# An antibody Fv against a *Labrenzia* antibiotic biosynthesis monooxygenase

The target is an antibiotic biosynthesis monooxygenase from *Labrenzia* sp. OB1, or possibly one domain of it.

Target sequence: MPSSLFIFAEIKPKPEHFKDAQKAIIGILDQTRAESGCRSFKLFEAPDQDTLYLFEEWQDQDALDQHHAQPYTSAVFKAYEGWLAQPPHILPLHGVK

Its site combines helical residues between Gln61 and Glu81, strand residues including Leu5, Ile7 and His89 to Pro92, and adjoining loops. The binder is an antibody Fv.

Starting design: VH: QVQLVQSGAELKKPGSSVKVSCKASGYTFTLYYMNWVKQAPGQGLEWIGRISPSKGKTHYNQDFKDKATLTVDKSTNTAYMELSSLRSEDTAVYYCARSEYNKTPDWGQGTLVTVSS VL: DIQMTQSPSTLSASVGDRVTITCKASENIHFFLSWYQQKPGKAPKLLIYGASSLYTGVPSRFSGSGSGTDFTLTISSLQPDDFATYYCGQTKSKPATFGQGTKVEVK

The predicted pose of the binder on its target:
Amino acid sequence: MPSSLFIFAEIKPKPEHFKDAQKAIIGILDQTRAESGCRSFKLFEAPDQDTLYLFEEWQDQDALDQHHAQPYTSAVFKAYEGWLAQPPHILPLHGVK
Amino acid sequence: QVQLVQSGAELKKPGSSVKVSCKASGYTFTLYYMNWVKQAPGQGLEWIGRISPSKGKTHYNQDFKDKATLTVDKSTNTAYMELSSLRSEDTAVYYCARSEYNKTPDWGQGTLVTVSS
Amino acid sequence: DIQMTQSPSTLSASVGDRVTITCKASENIHFFLSWYQQKPGKAPKLLIYGASSLYTGVPSRFSGSGSGTDFTLTISSLQPDDFATYYCGQTKSKPATFGQGTKVEVK
């Protein structure tokens, strides 16, 4: 199996902006999943709706960088400057087996 | 444990070239950029460029695009930087560094390149 | 290119002091800012990434704050091991660029 770069992201919006933050990522799901370097891109929310989680799988770091350079992704980063309670926590992961 | 082990110090004459190696271990070499950074004596850090090992795709600081050439050998998990047409201002310690999304956690021990007439 | 300006260039301090180093970017870099420690003859060591995230194994007396253009590294109680040169670096835009460094030395 070819190796993947896995990303787990924890996003903590300000309470008044949780729905805004969630909607922004929902709006880029189709475009993101269509990127040739994207192997998986899944959005989750904590049950008490205080945190968003992304589980992502990319071909490599360059594929992830190309995703971040897309106008639609940049727009999300820009909007998040005012919406997040703290910077996103991004955790690169490796598959086990 | 991630390790980046660089080749030894080099003493070179002006006009020659040098190739510095950086052997990587402890992680999947093809997933992450390898960066190269220059530090001239008593000076700060200057980014030279990076290479994506999987496809050999490079990006150079414009100041180094005619000076440095970055390559990899995936079979040995080794990155290389070649400096051409060496001049005295190329005297520096050169580091390789592995970067992830928003951090550069792993650095080689550095390779001193001295250019003297 | 994004210019990174650190202050001060040199700082004299004693063990136990609170030390603050600032870094200013010429353009908005959001939170794409790291702090590094370097001792003579050694490679830089990552301390802080993402403006405020503490790297694994770094003592909790180190902290980072800021976003956009103005960033701060704080050492809450300076220890003997902390005398070193500190650099900020940005990865928002290529080329990656670094501040000119801040030397923290014994008072």

The prefixes H: and L: mark the heavy and light chains, and unprefixed residues belong to the target. Numbering runs sequentially along each chain. All structures and all shifts in binding come from computation, and no experiment has checked them. Each mutant is built on, and compared with, the best design so far, called the current lead.

## The heavy-chain loops and their light-chain neighbours

The first mutant combines H:p.Glu100Gln with L:p.Gly50Asn, and predicted affinity is essentially unchanged. H:Glu100 rests against Pro92 and L:Gly50 grazes Pro87, whereas neither replacement keeps a steady contact. H:Tyr101 now reaches Pro92, which may compensate.

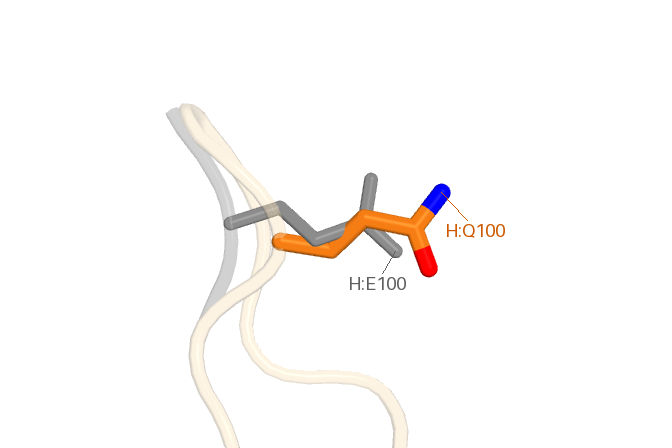
H:p.Glu100Gln, with the old binder laid onto the new pose and no target residue near enough to draw; close-ups show old side chains in gray, new ones in orange and target residues in blue. Only one of the repeated predictions is pictured each time, with dashes for its possible hydrogen bonds; the description keeps to bonds found in a majority of the models.

Pairing H:p.Leu31Phe with L:p.His30Phe also leaves predicted affinity level. H:Phe31 trades the leucine's contacts with Ser3, Ser4, Leu5, Asp60 and Gln61 for His94, which H:Tyr32 releases. L:Phe30 gives up a hydrogen bond to Glu81 and lies against Phe77 and Lys78. New salt bridges to Asp62 and Asp65 may balance the losses.

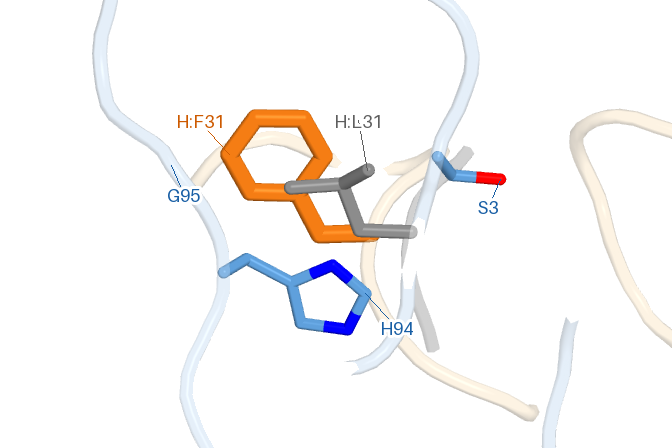
H:p.Leu31Phe near Ser3, His94 and Gly95, with the old binder laid onto the new pose.

With H:p.Ser52Tyr and H:p.Lys103Arg, predicted affinity rises, and this mutant becomes the current lead. In CDR-H2, the serine scarcely reaches Asp60, whereas tyrosine both covers it and hydrogen-bonds to it. In CDR-H3, arginine settles on Pro92, which lysine only brushes. Both larger side chains plausibly close gaps, although their contributions cannot be separated.

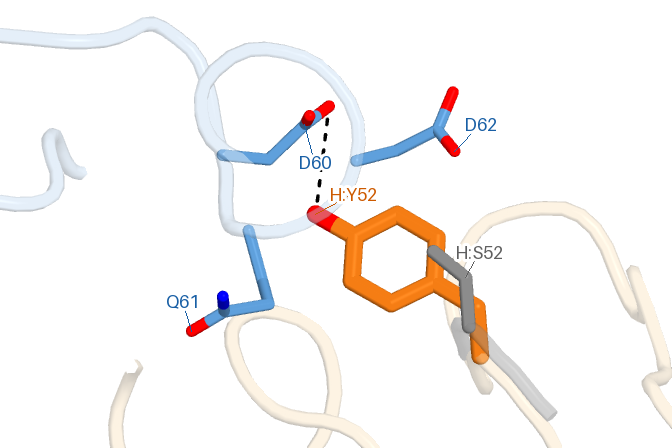
H:p.Ser52Tyr beside Asp60, Gln61 and Asp62.

## The light chain and the surface from Phe77 to Pro92

The combination of L:p.Tyr49Ile and L:p.Ser53Asn is strongly disfavored by the calculation. The framework tyrosine lightly touches the strand from His89 to Leu91, and isoleucine loses that contact. L:Asn53 gains a hydrogen bond to the Pro88 backbone, but L:Ala51 leaves Pro87. These modest changes do not fully explain so large a drop.

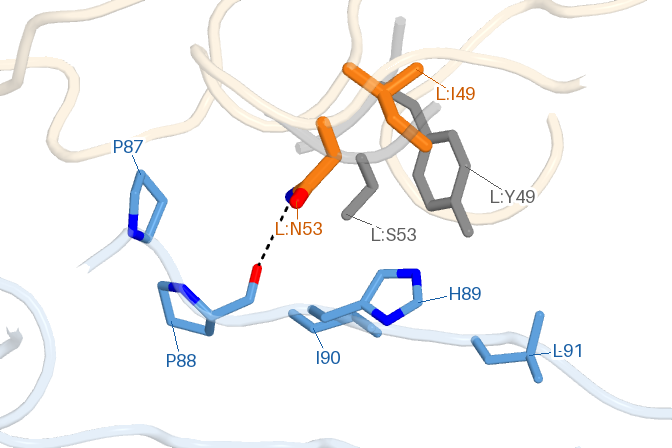
L:p.Ser53Asn and L:p.Tyr49Ile along Pro87 to Leu91.

Predicted affinity holds steady under L:p.Phe31Trp and L:p.Ser52Ala. L:Phe31 lies across Tyr80, Glu81, Pro87 and Pro88; tryptophan keeps Tyr80 and Pro88 and exchanges the others for Phe77. The alanine sits more loosely on Pro87 than serine does. This largely nonpolar patch seems able to accept a bigger ring.

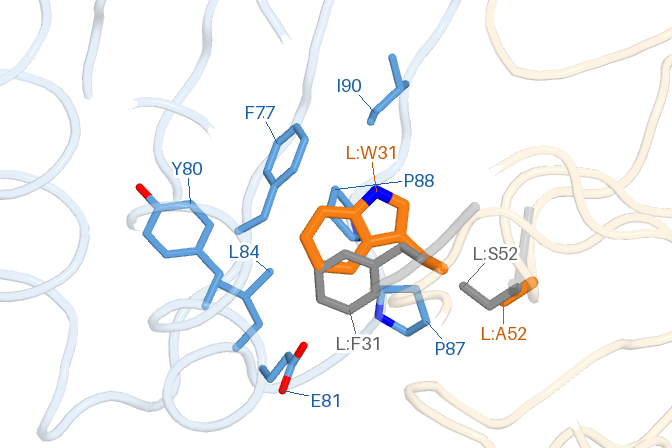
L:p.Phe31Trp and L:p.Ser52Ala near Phe77, Tyr80, Pro87 and Pro88.

For H:p.Arg103Lys with L:p.Phe31Tyr, predicted affinity is much lower. The restored lysine again makes only glancing contact with Pro92. L:Tyr31 loses Tyr80 and Glu81, while L:Ala51 and L:Ser52 lift off Pro87. The added hydroxyl may fit this patch poorly, but the lysine could share the cost.

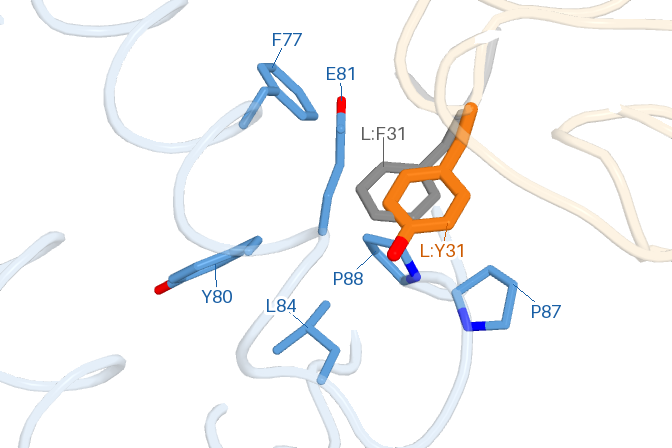
L:p.Phe31Tyr among Tyr80, Glu81, Pro87 and Pro88.

H:p.Arg103Met together with L:p.His30Phe makes no appreciable difference to predicted affinity. Methionine covers Pro92 as arginine does, suggesting that this contact needs no positive charge. L:Phe30 retains the histidine's contacts with Phe77 and Lys78 and touches Glu81, though without the hydrogen bond.

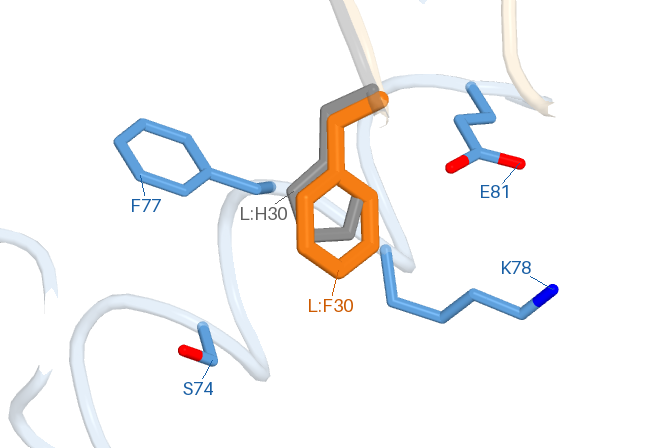
L:p.His30Phe beside Ser74, Phe77, Lys78 and Glu81.

## The surroundings of Pro92, His94 and Glu81

When H:p.Tyr32Thr accompanies H:p.Glu100Ser, predicted affinity falls sharply. In the current lead, H:Tyr32 leans on Leu5 and hydrogen-bonds to His94, while H:Glu100 meets Pro92. Shortening both may remove that support, but the mutant cannot be placed reliably, so its contacts are unknown.

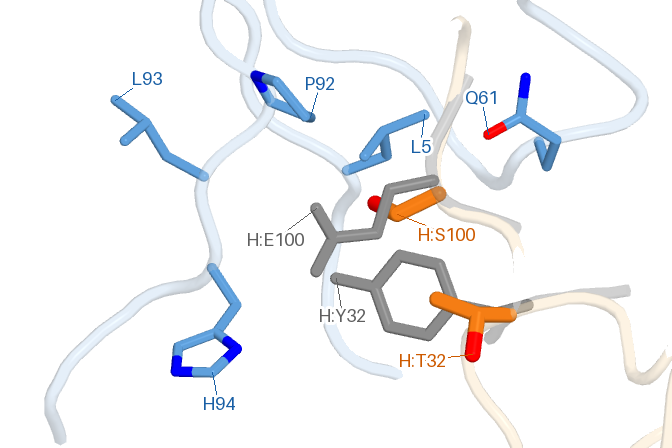
H:p.Glu100Ser and H:p.Tyr32Thr near Leu5, Pro92 and His94.

A second pair at these positions, H:p.Tyr32Leu and H:p.Glu100Met, is also heavily disfavored by the calculation. Again no dependable binding arrangement emerges. Neither side chain can reproduce the tyrosine's bond to His94, and nonpolar bulk appears to be no substitute for the original pair.

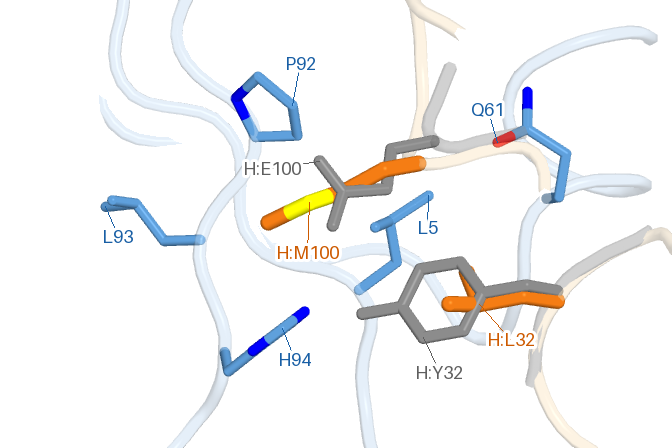
H:p.Tyr32Leu and H:p.Glu100Met laid onto the earlier design's pose, near Leu5, Pro92 and His94.

On its own, L:p.His30Phe lowers predicted affinity. The ring still meets Phe77, Lys78 and Glu81, but the hydrogen bond to Glu81 disappears and L:Phe31 loses touch with that residue. The carboxylate probably prefers a polar partner, and in the earlier pairings the accompanying swaps may have masked this cost.

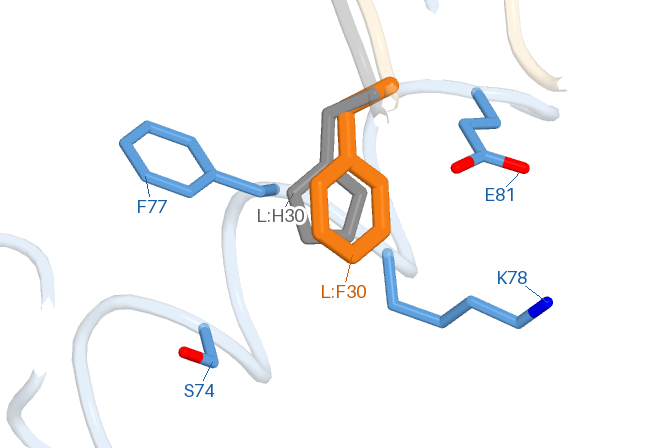
L:p.His30Phe alone, facing Ser74, Phe77, Lys78 and Glu81.

The mutant carrying H:p.Arg98Asn and H:p.Glu100Arg has far lower predicted affinity. Its position on the target is too uncertain to interpret. H:Arg98 has no lasting target contact in the current lead, so any role it plays may lie in shaping CDR-H3. Reversing the charge beside Pro92 could also contribute.

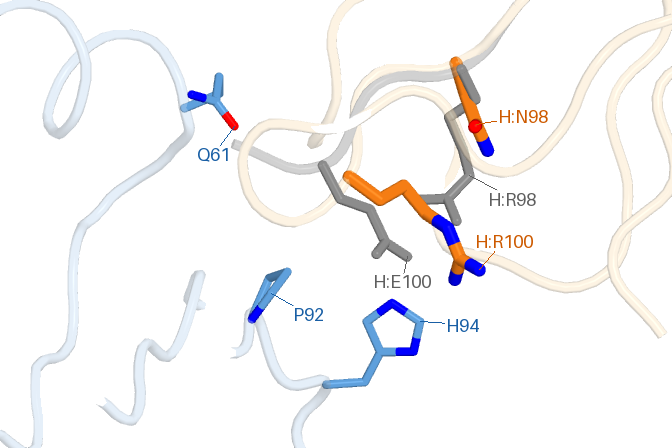
H:p.Glu100Arg and H:p.Arg98Asn laid onto the earlier design's pose, near Gln61, Pro92 and His94.

## The helical face and the adjoining strands

L:p.Ser52Ala with L:p.Lys92Arg is favored by the calculation, and both swaps enter the current lead. Alanine preserves the serine's contact with Pro87. In CDR-L3, arginine hydrogen-bonds to Ser74, where lysine has no steady partner. H:Tyr101 also gains contact with Gln61, and L:Tyr49 with His89. The reach of the guanidinium group is an attractive explanation, though neither swap is tested alone.

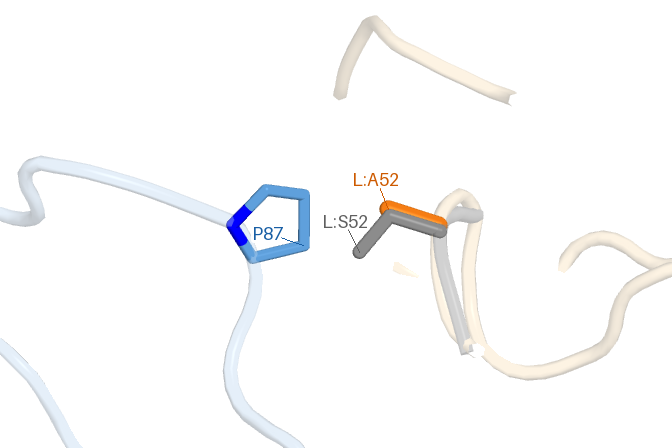
L:p.Ser52Ala next to Pro87.

Predicted affinity falls with H:p.Lys57Glu and H:p.Asn102Leu. The first swap replaces a salt bridge to Asp62 with two neighbouring negative charges, and the bridge from H:Lys55 to Asp60 also goes. The second trades a hydrogen bond to the Ile90 backbone for nonpolar contact with that residue. Either loss of polar complementarity could be responsible.

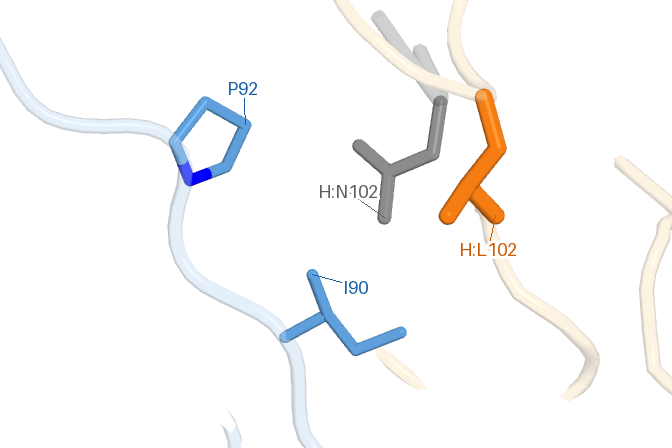
H:p.Asn102Leu beside Ile90 and Pro92.

Introducing H:p.Tyr101Arg and H:p.Arg103Leu makes predicted affinity much lower. H:Tyr101 nestles among Ile7, Gln61, Leu64, His68 and Ile90 and hydrogen-bonds to His68. Arginine keeps Ile7 and the backbone bond to Gln61, and reaches Pro92 and the Phe6 backbone, but abandons Leu64, His68 and Ile90. A flexible, charged chain probably fills this largely hydrophobic hollow badly. H:Leu103, meanwhile, fails to hold Pro92.

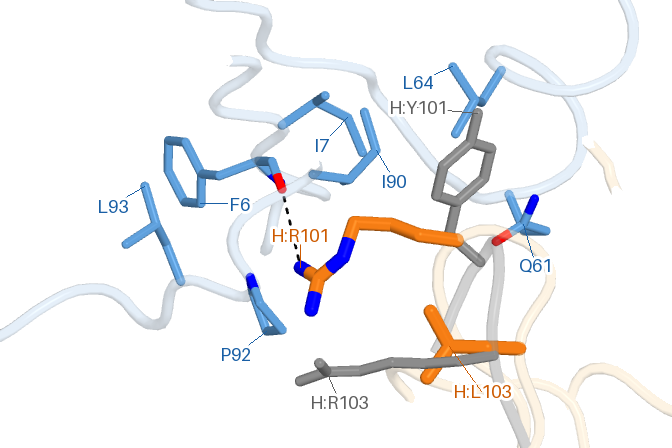
H:p.Tyr101Arg and H:p.Arg103Leu among Phe6, Ile7, Leu64, Ile90 and Pro92.

H:p.Tyr101Phe combined with L:p.Ala52Ser is disfavored by the calculation. Phenylalanine retains most of the ring contacts but cannot hydrogen-bond to His68. The restored serine still touches Pro87, although L:Phe31 loses Phe77. The tyrosine hydroxyl may therefore matter, but the reversion could account for part of the decline.

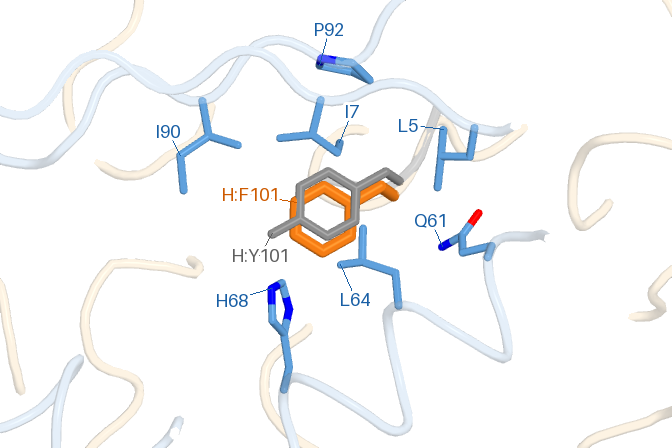
H:p.Tyr101Phe among Ile7, Leu64, His68 and Ile90.

The single swap H:p.Tyr33Ala gives higher predicted affinity and is carried into the current lead. The tyrosine lies on Gln61 and hydrogen-bonds to Asp62, whereas alanine only skims Gln61. H:Leu31, however, regains Ser4, Asp60 and its backbone bond to Gln61. Removing the ring may let CDR-H1 seat more closely, outweighing the contacts lost by H:Tyr52, H:Lys55 and H:Tyr101.

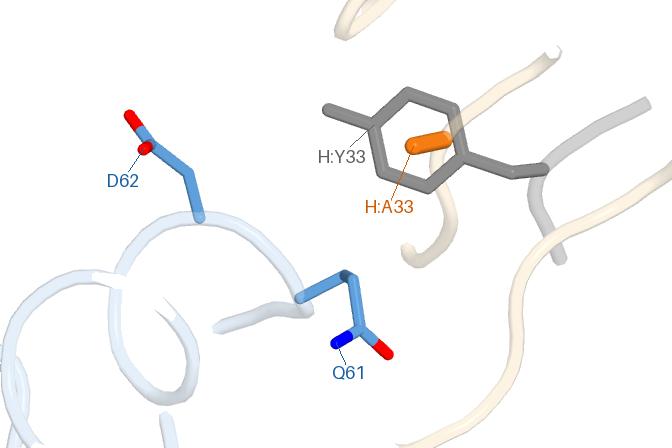
H:p.Tyr33Ala opposite Gln61 and Asp62.

With H:p.Asn102Asp and L:p.Phe31Glu, predicted affinity falls steeply. The resulting complex cannot be modelled with confidence. In the current lead, H:Asn102 hydrogen-bonds to His68 and L:Phe31 covers the patch from Tyr80 to Pro88. A glutamate there would remove the ring and place negative charge near Glu81, a plausible penalty that cannot be separated from the effect of the aspartate.

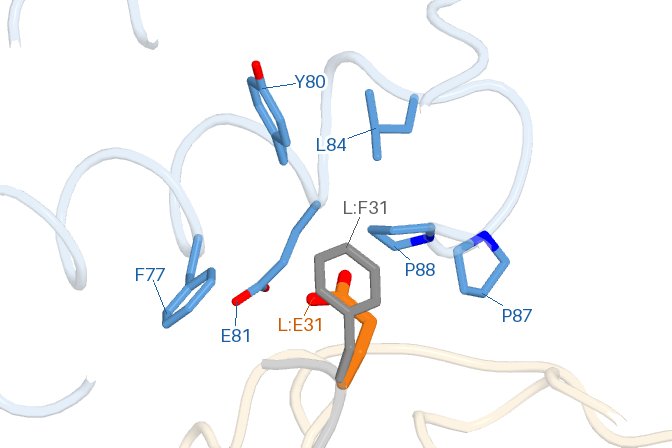
L:p.Phe31Glu laid onto the earlier design's pose, near Tyr80, Glu81, Pro87 and Pro88.

## The assembled interface

The best design overall carries H:p.Tyr33Ala, H:p.Ser52Tyr, H:p.Lys103Arg, L:p.Ser52Ala and L:p.Lys92Arg. Its predicted affinity is much higher than that of the starting Fv, and its interface is modelled with confidence.

Final design: VH: QVQLVQSGAELKKPGSSVKVSCKASGYTFTLYAMNWVKQAPGQGLEWIGRIYPSKGKTHYNQDFKDKATLTVDKSTNTAYMELSSLRSEDTAVYYCARSEYNRTPDWGQGTLVTVSS VL: DIQMTQSPSTLSASVGDRVTITCKASENIHFFLSWYQQKPGKAPKLLIYGAASLYTGVPSRFSGSGSGTDFTLTISSLQPDDFATYYCGQTRSKPATFGQGTKVEVK

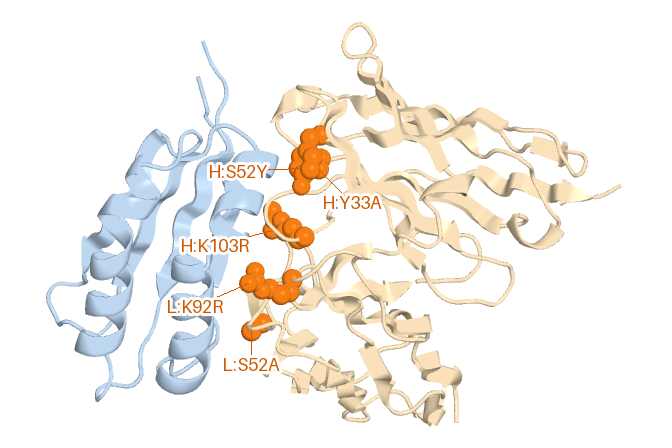
The whole final complex, with the target in pale blue, the binder in pale orange and side chains that differ from the start as orange spheres.

## What the target asks of a binder

The predictions favor aromatic rings on two largely nonpolar surfaces. H:Tyr101 sits among Ile7, His68, Ile90 and Pro92, and L:Phe31 spans Tyr80 to Pro88, where tryptophan also appears tolerable. Pro92 suits a long side chain at H:103, either arginine or methionine, while Pro87 accepts alanine at L:52.

Around these, the calculation prefers complementary polar groups. H:Arg50 and H:Lys57 pair with Asp65 and Asp62, and H:Tyr52 finally lies on Gln61 and Asp62 with a hydrogen bond to Asp65. L:His30 bonds to Glu81, H:Asn102 to His68, and L:Arg92 to Ser74 and the His68 backbone. At H:33, alanine is preferred to tyrosine, apparently leaving H:Leu31 room to approach.

The predictions argue against phenylalanine at L:30. With less certainty, because the evidence comes from paired swaps, they also discourage acidic residues facing Asp62 or Glu81, charge at either aromatic anchor, tyrosine at L:31, and the loss of L:Tyr49. H:Tyr32, H:Arg98 and H:Glu100 are best retained, although glutamine at H:100 appears to be accepted.